Stepwise mutation of a nanobody against an archaeal ubiquitin-like protein

The target is a ubiquitin-like domain-containing protein from Archaea, or possibly one domain of it, with the sequence: MANQVTVNLKTTKGDWETTFQKSTRVKDVILALKVRFRLPKDSKFTLYNQTLPEIDFEPDRALVNYNVKDGDILVLKEVI

The starting binder is a nanobody (VHH), numbered sequentially along its chain: QVQLVESGGGLVQAGGSLRLSCAASGNILSPYDMGWYRQTPGSQRELVATIGGPRSPYAGNTNYVDSVKGRFTISGDNAKNTVYLQMSSLKPEDTAVYYCNLRELLPEFNIGFNYWGQGTQVTVSS

Co-folded model of the target and the binder:
């Protein structure tokens, strides 16, 4: 409970309610999503909270570093 | 696309019993756990019981919220992709909408994808 966060994850493949450990690094989240949804291996992605779309999450930071809370909407975006 | 269909809810007198069923449609290739949650108006959805699916690291393991221990039993039928909640010694406090949950697991990342049914009403009268 206190170590986990459940969010609404938006992707081009659909939307999912997803539970992460708060300590999970952004790069590991992105890797898991790439594997699960068979996204292109050579494409780069970032994650952001819909409430603050100007802030792309840095890969080496954890979700807790961005104050991600239950019910937040996180968006997986391809970086060109 | 996983879809969950609950059934078995209804009106029952205190002390009575009900059996909820939840059928999962589709083939789920990842490990998963299943469970039941309940919600009353104005409150957050509460865990009731969980059971590990056949390929889960927790296969066959069950967990219950304290308020239902000894009264409710979760079980699975892997051949039917179905989970059941046997509810006995029902109390008015058990009145809620009961939701089936399937949690698809990515164990190497400690990530879970949640799928929910539409819910089935259980009403326990005194």
């Amino acid at each position: 409970m206190a170590n986990q966060v459940t969010v609404n994850l938006k992707t081009t493949k659909g939307d999912w309610e997803t539970t992460f450990q708060k300590s999970t690094r952004v790069k590991d989240v992105i890797l898991a999503l790439k594997v699960r949804f068979r996204l292109p291996k050579d494409s780069k992605f970032t994650l952001y909270n819909q409430t603050l779309p100007e802030i792309d999450f840095e890969p080496d930071r954890a979700l807790v570093n961005y104050n991600v809370k239950d019910g937040d909407i996180l968006v997986l975006k391809e970086v060109i | 696309q996983v879809q969950l269909v609950e059934s078995g809810g209804g009106l029952v007198q205190a002390g009575g019993s009900l059996r909820l069923s939840c059928a999962a449609s589709g083939n789920i290739l990842s490990p998963y756990d299943m469970g039941w949650y309940r919600q009353t108006p104005g409150s957050q959805r509460e865990l009731v019981a969980t059971i590990g699916g056949p390929r889960s690291p927790y296969a066959g393991n069950t967990n219950y919220v304290d308020s239902v221990k000894g009264r409710f039993t979760i079980s699975g039928d892997n051949a039917k992709n179905t989970v059941y909640l046997q509810m006995s010694s029902l109390k008015p406090e058990d009145t809620a909408v009961y939701y089936c949950n399937l949690r698809e697991l990515l164990p190497e990342f400690n990530i879970g994808f949640n799928y929910w049914g539409q819910g089935t009403q259980v009403t326990v009268s005194s």

All structures and effects on binding described here are computed estimates that have not been tested by experiment.

The first step, L106→F in the binder's CDR3, is predicted to impair binding severely. In the baseline, which is the best design so far, L106 rests against R36 on the target's helix. With phenylalanine, the binder has no reliably modelled position on the target. A rigid ring may fit less well than a branched aliphatic group beside the arginine's long side chain.

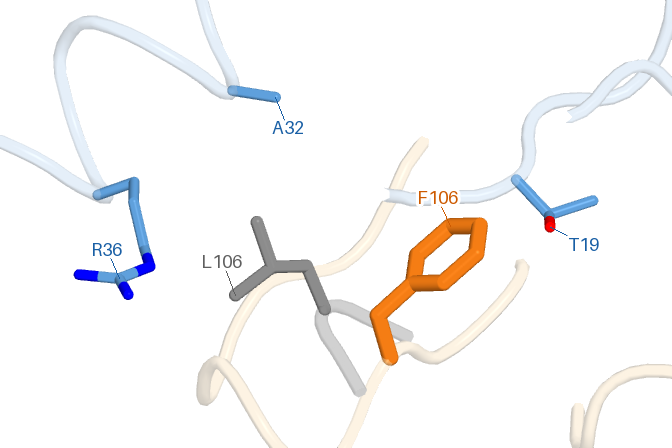
L106→F near target T19, A32 and R36, with the old side chain in gray, the new one in orange and target residues in blue. Here and below, any dashes link polar atoms that lie close in one sampled model; a bond that most other predictions lack is treated as absent in the text.

Once I111→F is introduced, the nanobody becomes a much weaker binder in the prediction. I111, also in CDR3, lies against target F20 at the end of a strand. The mutation preserves hydrophobicity but leaves the binding geometry uncertain, which suggests that size and shape matter here.

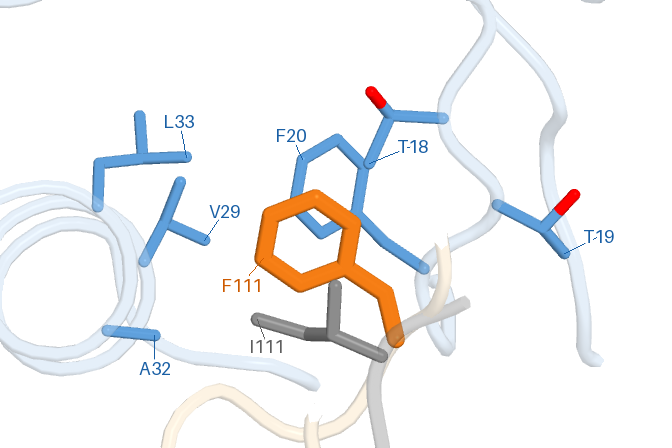
I111→F, overlaid on the baseline pose, near target F20, V29, A32 and L33.

Carrying N110→I/G112→S/Y115→G in CDR3, the modelled complex appears far less stable than the baseline. Binder N110 only grazes target T19, F20 and Q21, G112 forms a backbone-to-backbone hydrogen bond with T19, and Y115 both packs against and hydrogen bonds to W16. No dependable arrangement emerges for the variant. Removing the tyrosine ring is a plausible cost, but the three effects cannot be separated.

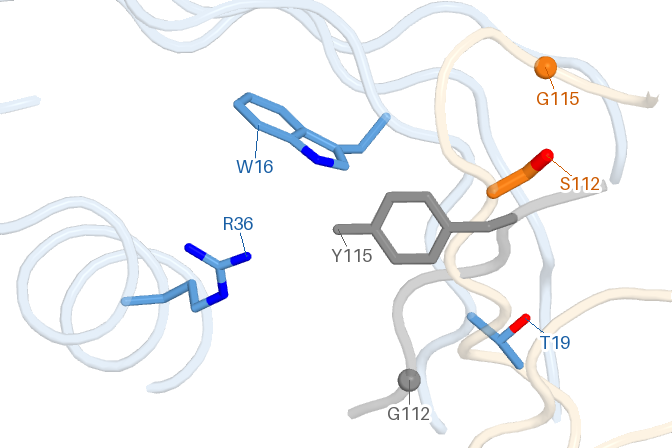
G112→S and Y115→G, overlaid on the baseline pose, with target W16, T19 and R36.

The CDR3 combination R103→D/I111→R/Y115→H is expected to weaken binding greatly. It reverses the charge of R103, which lightly brushes target Q4 and T19, puts a charge in place of the isoleucine beside target F20, and shrinks the ring that meets target W16. The new contacts cannot be assigned, and any of these changes could be responsible.

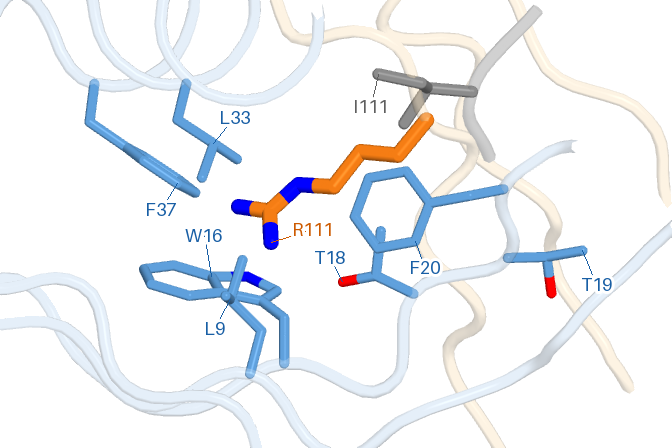
I111→R, overlaid on the baseline pose, near target T18, F20 and L33.

With N110→S/I111→M/N114→L, the nanobody is predicted to become a far weaker binder. Baseline N114, in CDR3, pairs its backbone with target E17, packs against that residue, and makes further hydrogen bonds to E17 and T19. Leucine has no polar side-chain group, and methionine is more flexible than the isoleucine at target F20. Either may contribute to the poorly defined complex, as may the change at the peripheral N110.

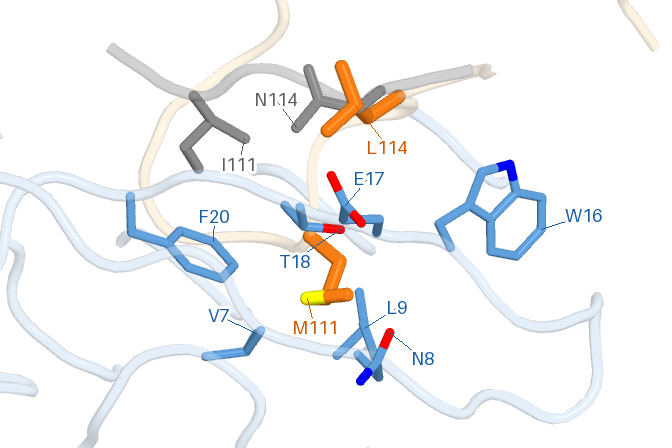
N114→L and I111→M, overlaid on the baseline pose, near target E17, T18 and F20.

When the binder carries E104→Q, the computed complex appears much less stable. E104 in CDR3 forms a salt bridge with target R36. Glutamine is almost the same size but neutral, and the variant finds no convincing placement. The comparison suggests that the negative charge itself helps hold the loop against the helix.

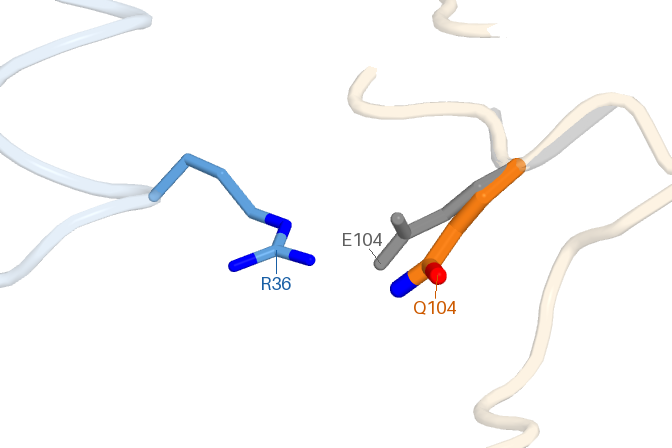
E104→Q, overlaid on the baseline pose, with target R36.

The next step, E108→R/N110→G/G112→S, is computed to impair binding substantially. E108 in CDR3 has no persistent contact with the target, N110 is marginal, and G112 bonds to target T19 through its backbone. Altered charge or loop flexibility could be involved, but the old contacts do not explain why the variant's position becomes uncertain.

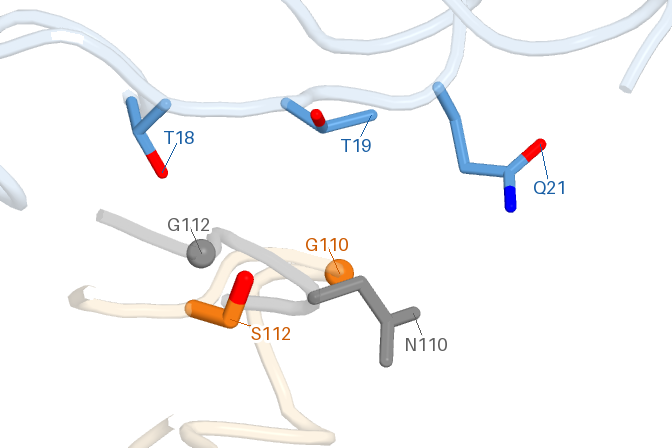
G112→S and N110→G beside target T18, T19 and Q21.

Once E104→N/F109→L/F113→K is introduced in CDR3, the design is expected to be a much weaker binder. Besides E104's salt bridge, the baseline has F109 lying on target L31 and A32, and F113 nestled among target W16, T18, L33, R36 and F37, between strand and helix. The variant, which cannot be placed reliably, loses the acid and both rings. Lysine seems poorly suited to that largely nonpolar pocket, although its effect is not isolated.

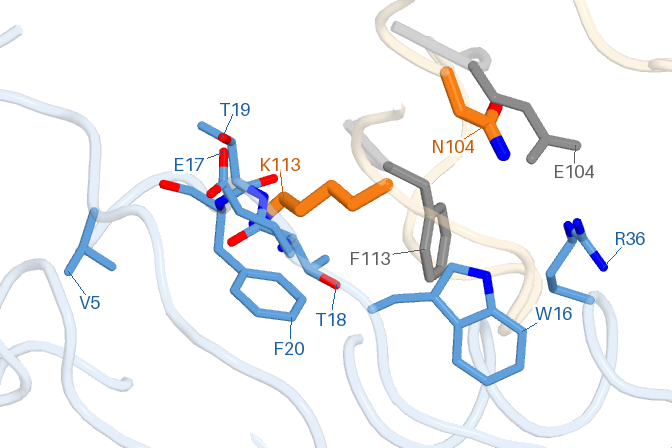
F113→K and E104→N, overlaid on the baseline pose, near target W16, T18 and R36.

Carrying N114→Y alone, the modelled complex appears far less stable than the baseline. Asparagine's compact amide suits the polar target residues E17 and T19. Tyrosine can also form hydrogen bonds, but its hydroxyl sits at the far end of a bulky ring. That mismatch in reach may be why no clear binding mode remains.

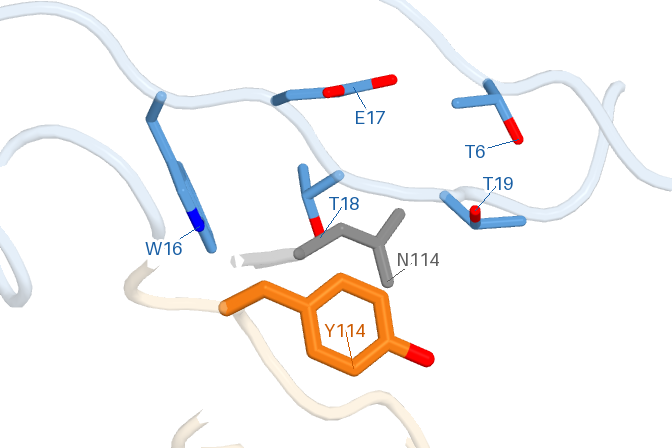
N114→Y near target T6, E17 and T19.

F113→S/N114→L/Y115→F causes a large predicted loss of binding. These adjacent binder residues give up, respectively, the ring in the pocket, the amide beside target E17 and the hydroxyl beside target W16. The resulting complex is too uncertain to show which loss matters most.

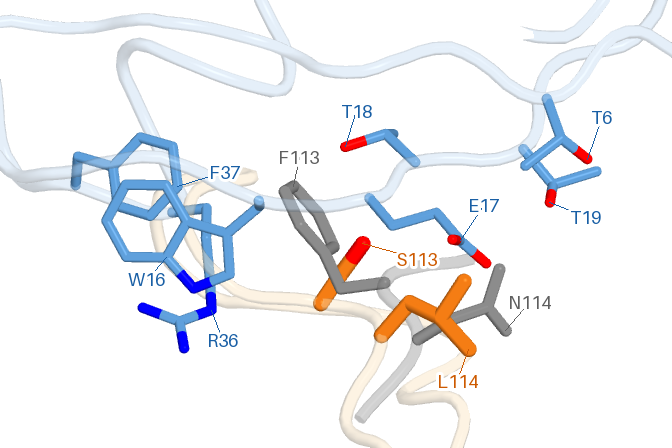
F113→S and N114→L, overlaid on the baseline pose, near target W16, E17, T18 and F37.

With N114→M, the nanobody becomes a much weaker binder according to the prediction, and its placement is unresolved. Methionine is slimmer than tyrosine but cannot reproduce the amide's hydrogen bonding along the target strand. Together with the tyrosine and leucine variants, this points to a preference for a small polar side chain.

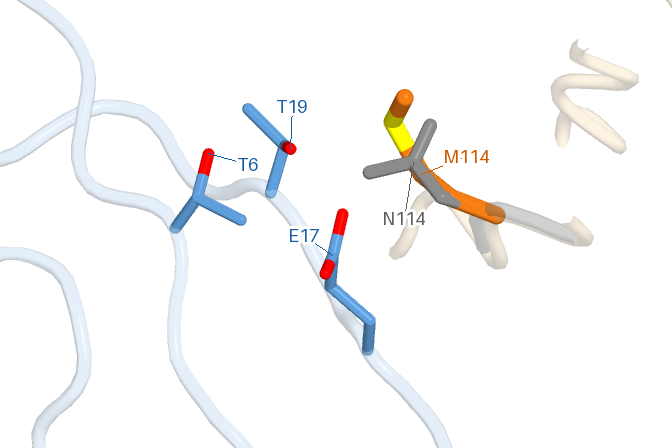
N114→M, overlaid on the baseline pose, with target T6, E17 and T19.

The complex carrying L106→W is computed to be far less stable than the baseline. Tryptophan could in principle stack against the charged end of target R36, yet no trustworthy arrangement replaces leucine's contact. As with phenylalanine, the likely inference is that an aromatic ring is too bulky or rigid here.

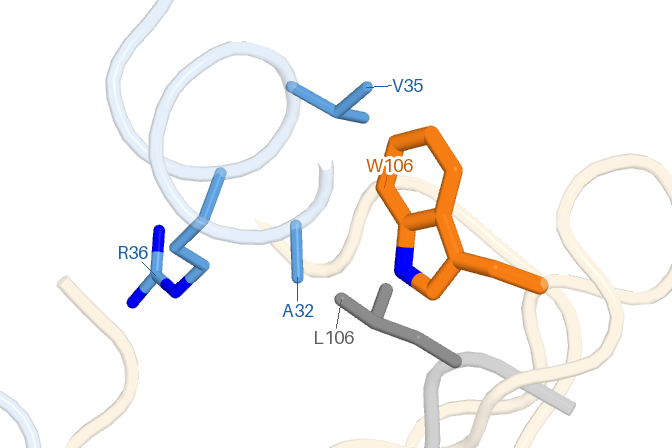
L106→W near target A32, V35 and R36.

L106→W/F109→L/I111→L is expected to impair binding severely as well. All three binder positions stay hydrophobic, but the surfaces offered to target R36, L31, A32 and F20 change shape, and the complex is ill defined. Because L106→W has a large effect by itself, the step says little about either new leucine.

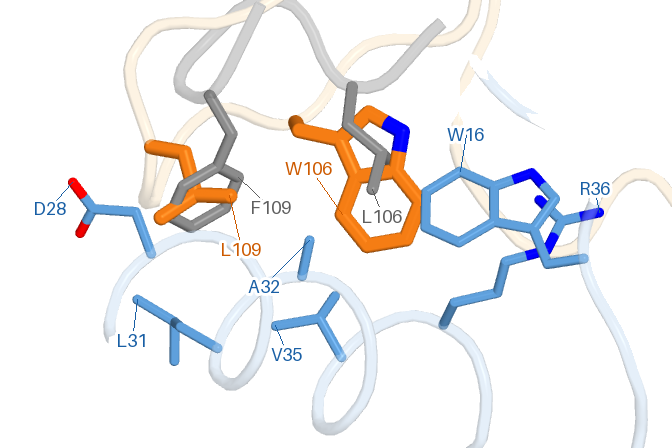
F109→L and L106→W near target L31, A32, V35 and R36.

Once G112→S is introduced alone, the nanobody becomes a tighter binder in the prediction, and this design becomes the baseline. S112 keeps the backbone hydrogen bond to target T19. Nearby, binder Y115 gains a hydrogen bond to target R36, while binder N114 loses its bond to T19. Serine is more conformationally restricted than glycine and may steady the loop against the strand. The two earlier combinations containing it therefore probably suffered from their other mutations, or from how these interact with serine.

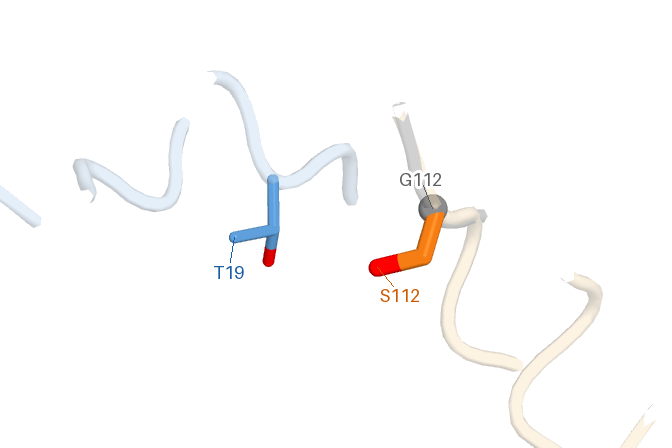
G112→S with target T19.

Carrying E108→R, the modelled complex appears much less stable than the S112 baseline. The glutamate makes no lasting contact with the target, yet its charge reversal leaves the binder without a well-defined position. Direct contacts do not account for this result.

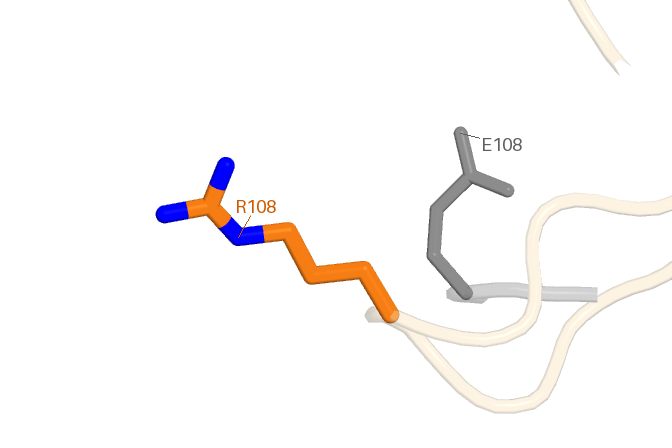
E108→R, with no target residue close enough to be drawn.

F113→T is predicted to reduce binding greatly. Threonine is small and partly polar, and is unlikely to span the space from target W16 and T18 to L33, R36 and F37 as phenylalanine does. No credible geometry is obtained, consistent with a pocket that needs a large nonpolar occupant.

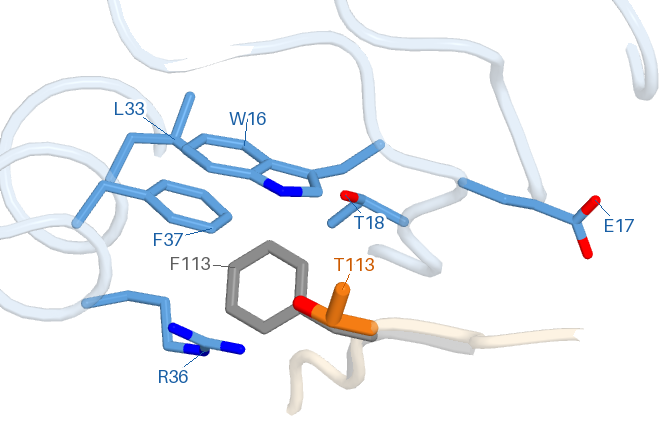
F113→T among target W16, T18, L33, R36 and F37.

With F113→Y, the design is expected to become a far weaker binder. The ring is retained and only a hydroxyl is added, but the association is no longer modelled with confidence. The pocket may lack room or a hydrogen-bonding partner for that group, so aromatic character alone seems insufficient.

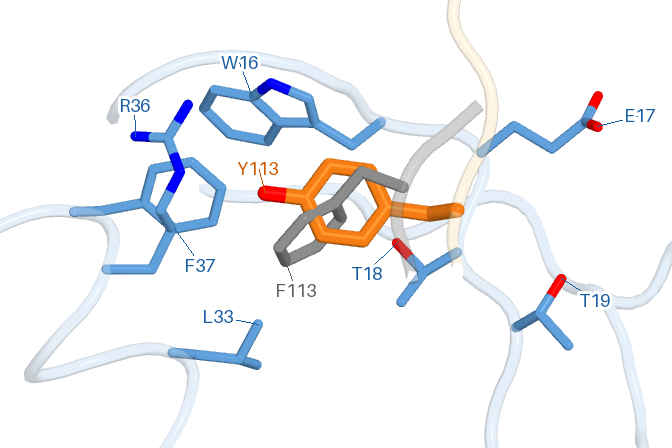
F113→Y, overlaid on the baseline pose, among target W16, T18, L33, R36 and F37.

Carrying R55→D/L105→Y/E108→R, the computed complex appears more stable than the baseline, and all three mutations are kept. Binder positions 55, in CDR2, and 105, in CDR3, make no sustained target contact before or after, while R108 just reaches target L31 and V35. In the binder's CDR1, N27 gains a backbone hydrogen bond to target R36, and L29 now packs against the same arginine. Binder N110 loses its contact with target Q21, and Y115 its bond to R36. Since E108→R alone is predicted to be strongly unfavorable, its effect evidently depends on one or both partners. D55 may offset the added positive charge, or the loops may settle differently, but no single mutation can be credited.

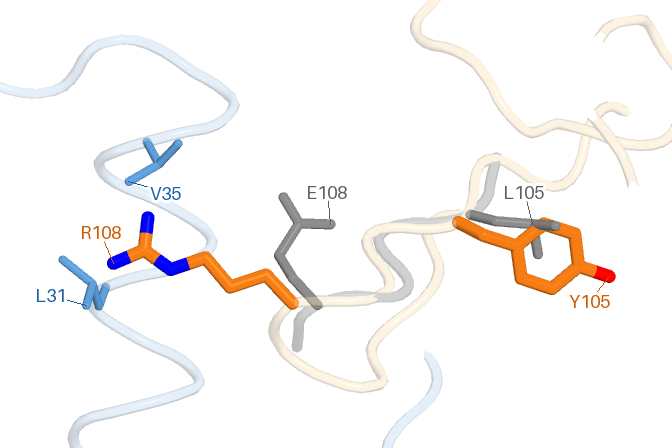
E108→R and L105→Y with target L31 and V35.

The best design overall combines R55→D/L105→Y/E108→R/G112→S. It is predicted to bind far better than the starting nanobody, although confidence in its interface is only moderate. Its sequence is: QVQLVESGGGLVQAGGSLRLSCAASGNILSPYDMGWYRQTPGSQRELVATIGGPDSPYAGNTNYVDSVKGRFTISGDNAKNTVYLQMSSLKPEDTAVYYCNLREYLPRFNISFNYWGQGTQVTVSS

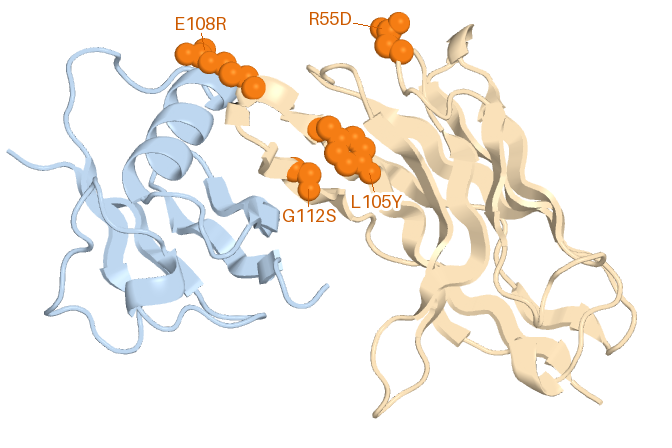
The whole final complex, with the target in pale blue, the binder in pale orange and side chains that differ from the start as orange spheres.

For this target, the predictions favor a CDR3 that pairs with the strand while packing against the helix. Along the strand, binder positions 112 and 114 make backbone hydrogen bonds to target T19 and E17, with serine preferred to glycine at 112 and asparagine preferred to tyrosine or methionine at 114. Framework W116 adds a hydrogen bond to E17, and Y115 covers target W16. The pocket between strand and helix favors phenylalanine at binder position 113. On the helix, target R36 favors an acid at 104 and leucine at 106, supported by the binder's N27 and L29. Binder I111 supplies a branched hydrophobic group against target F20 and V29, and F109 covers L31 and A32, although neither F109 nor Y115 is varied on its own.

The predictions argue against neutralizing E104, placing aromatic rings at 106 or 111, shrinking F113 or adding a hydroxyl to it, and replacing N114 with a larger, less polar residue. The modelled gains come from keeping these side chains and changing residues around them, where a mutation such as E108→R is favorable only in combination.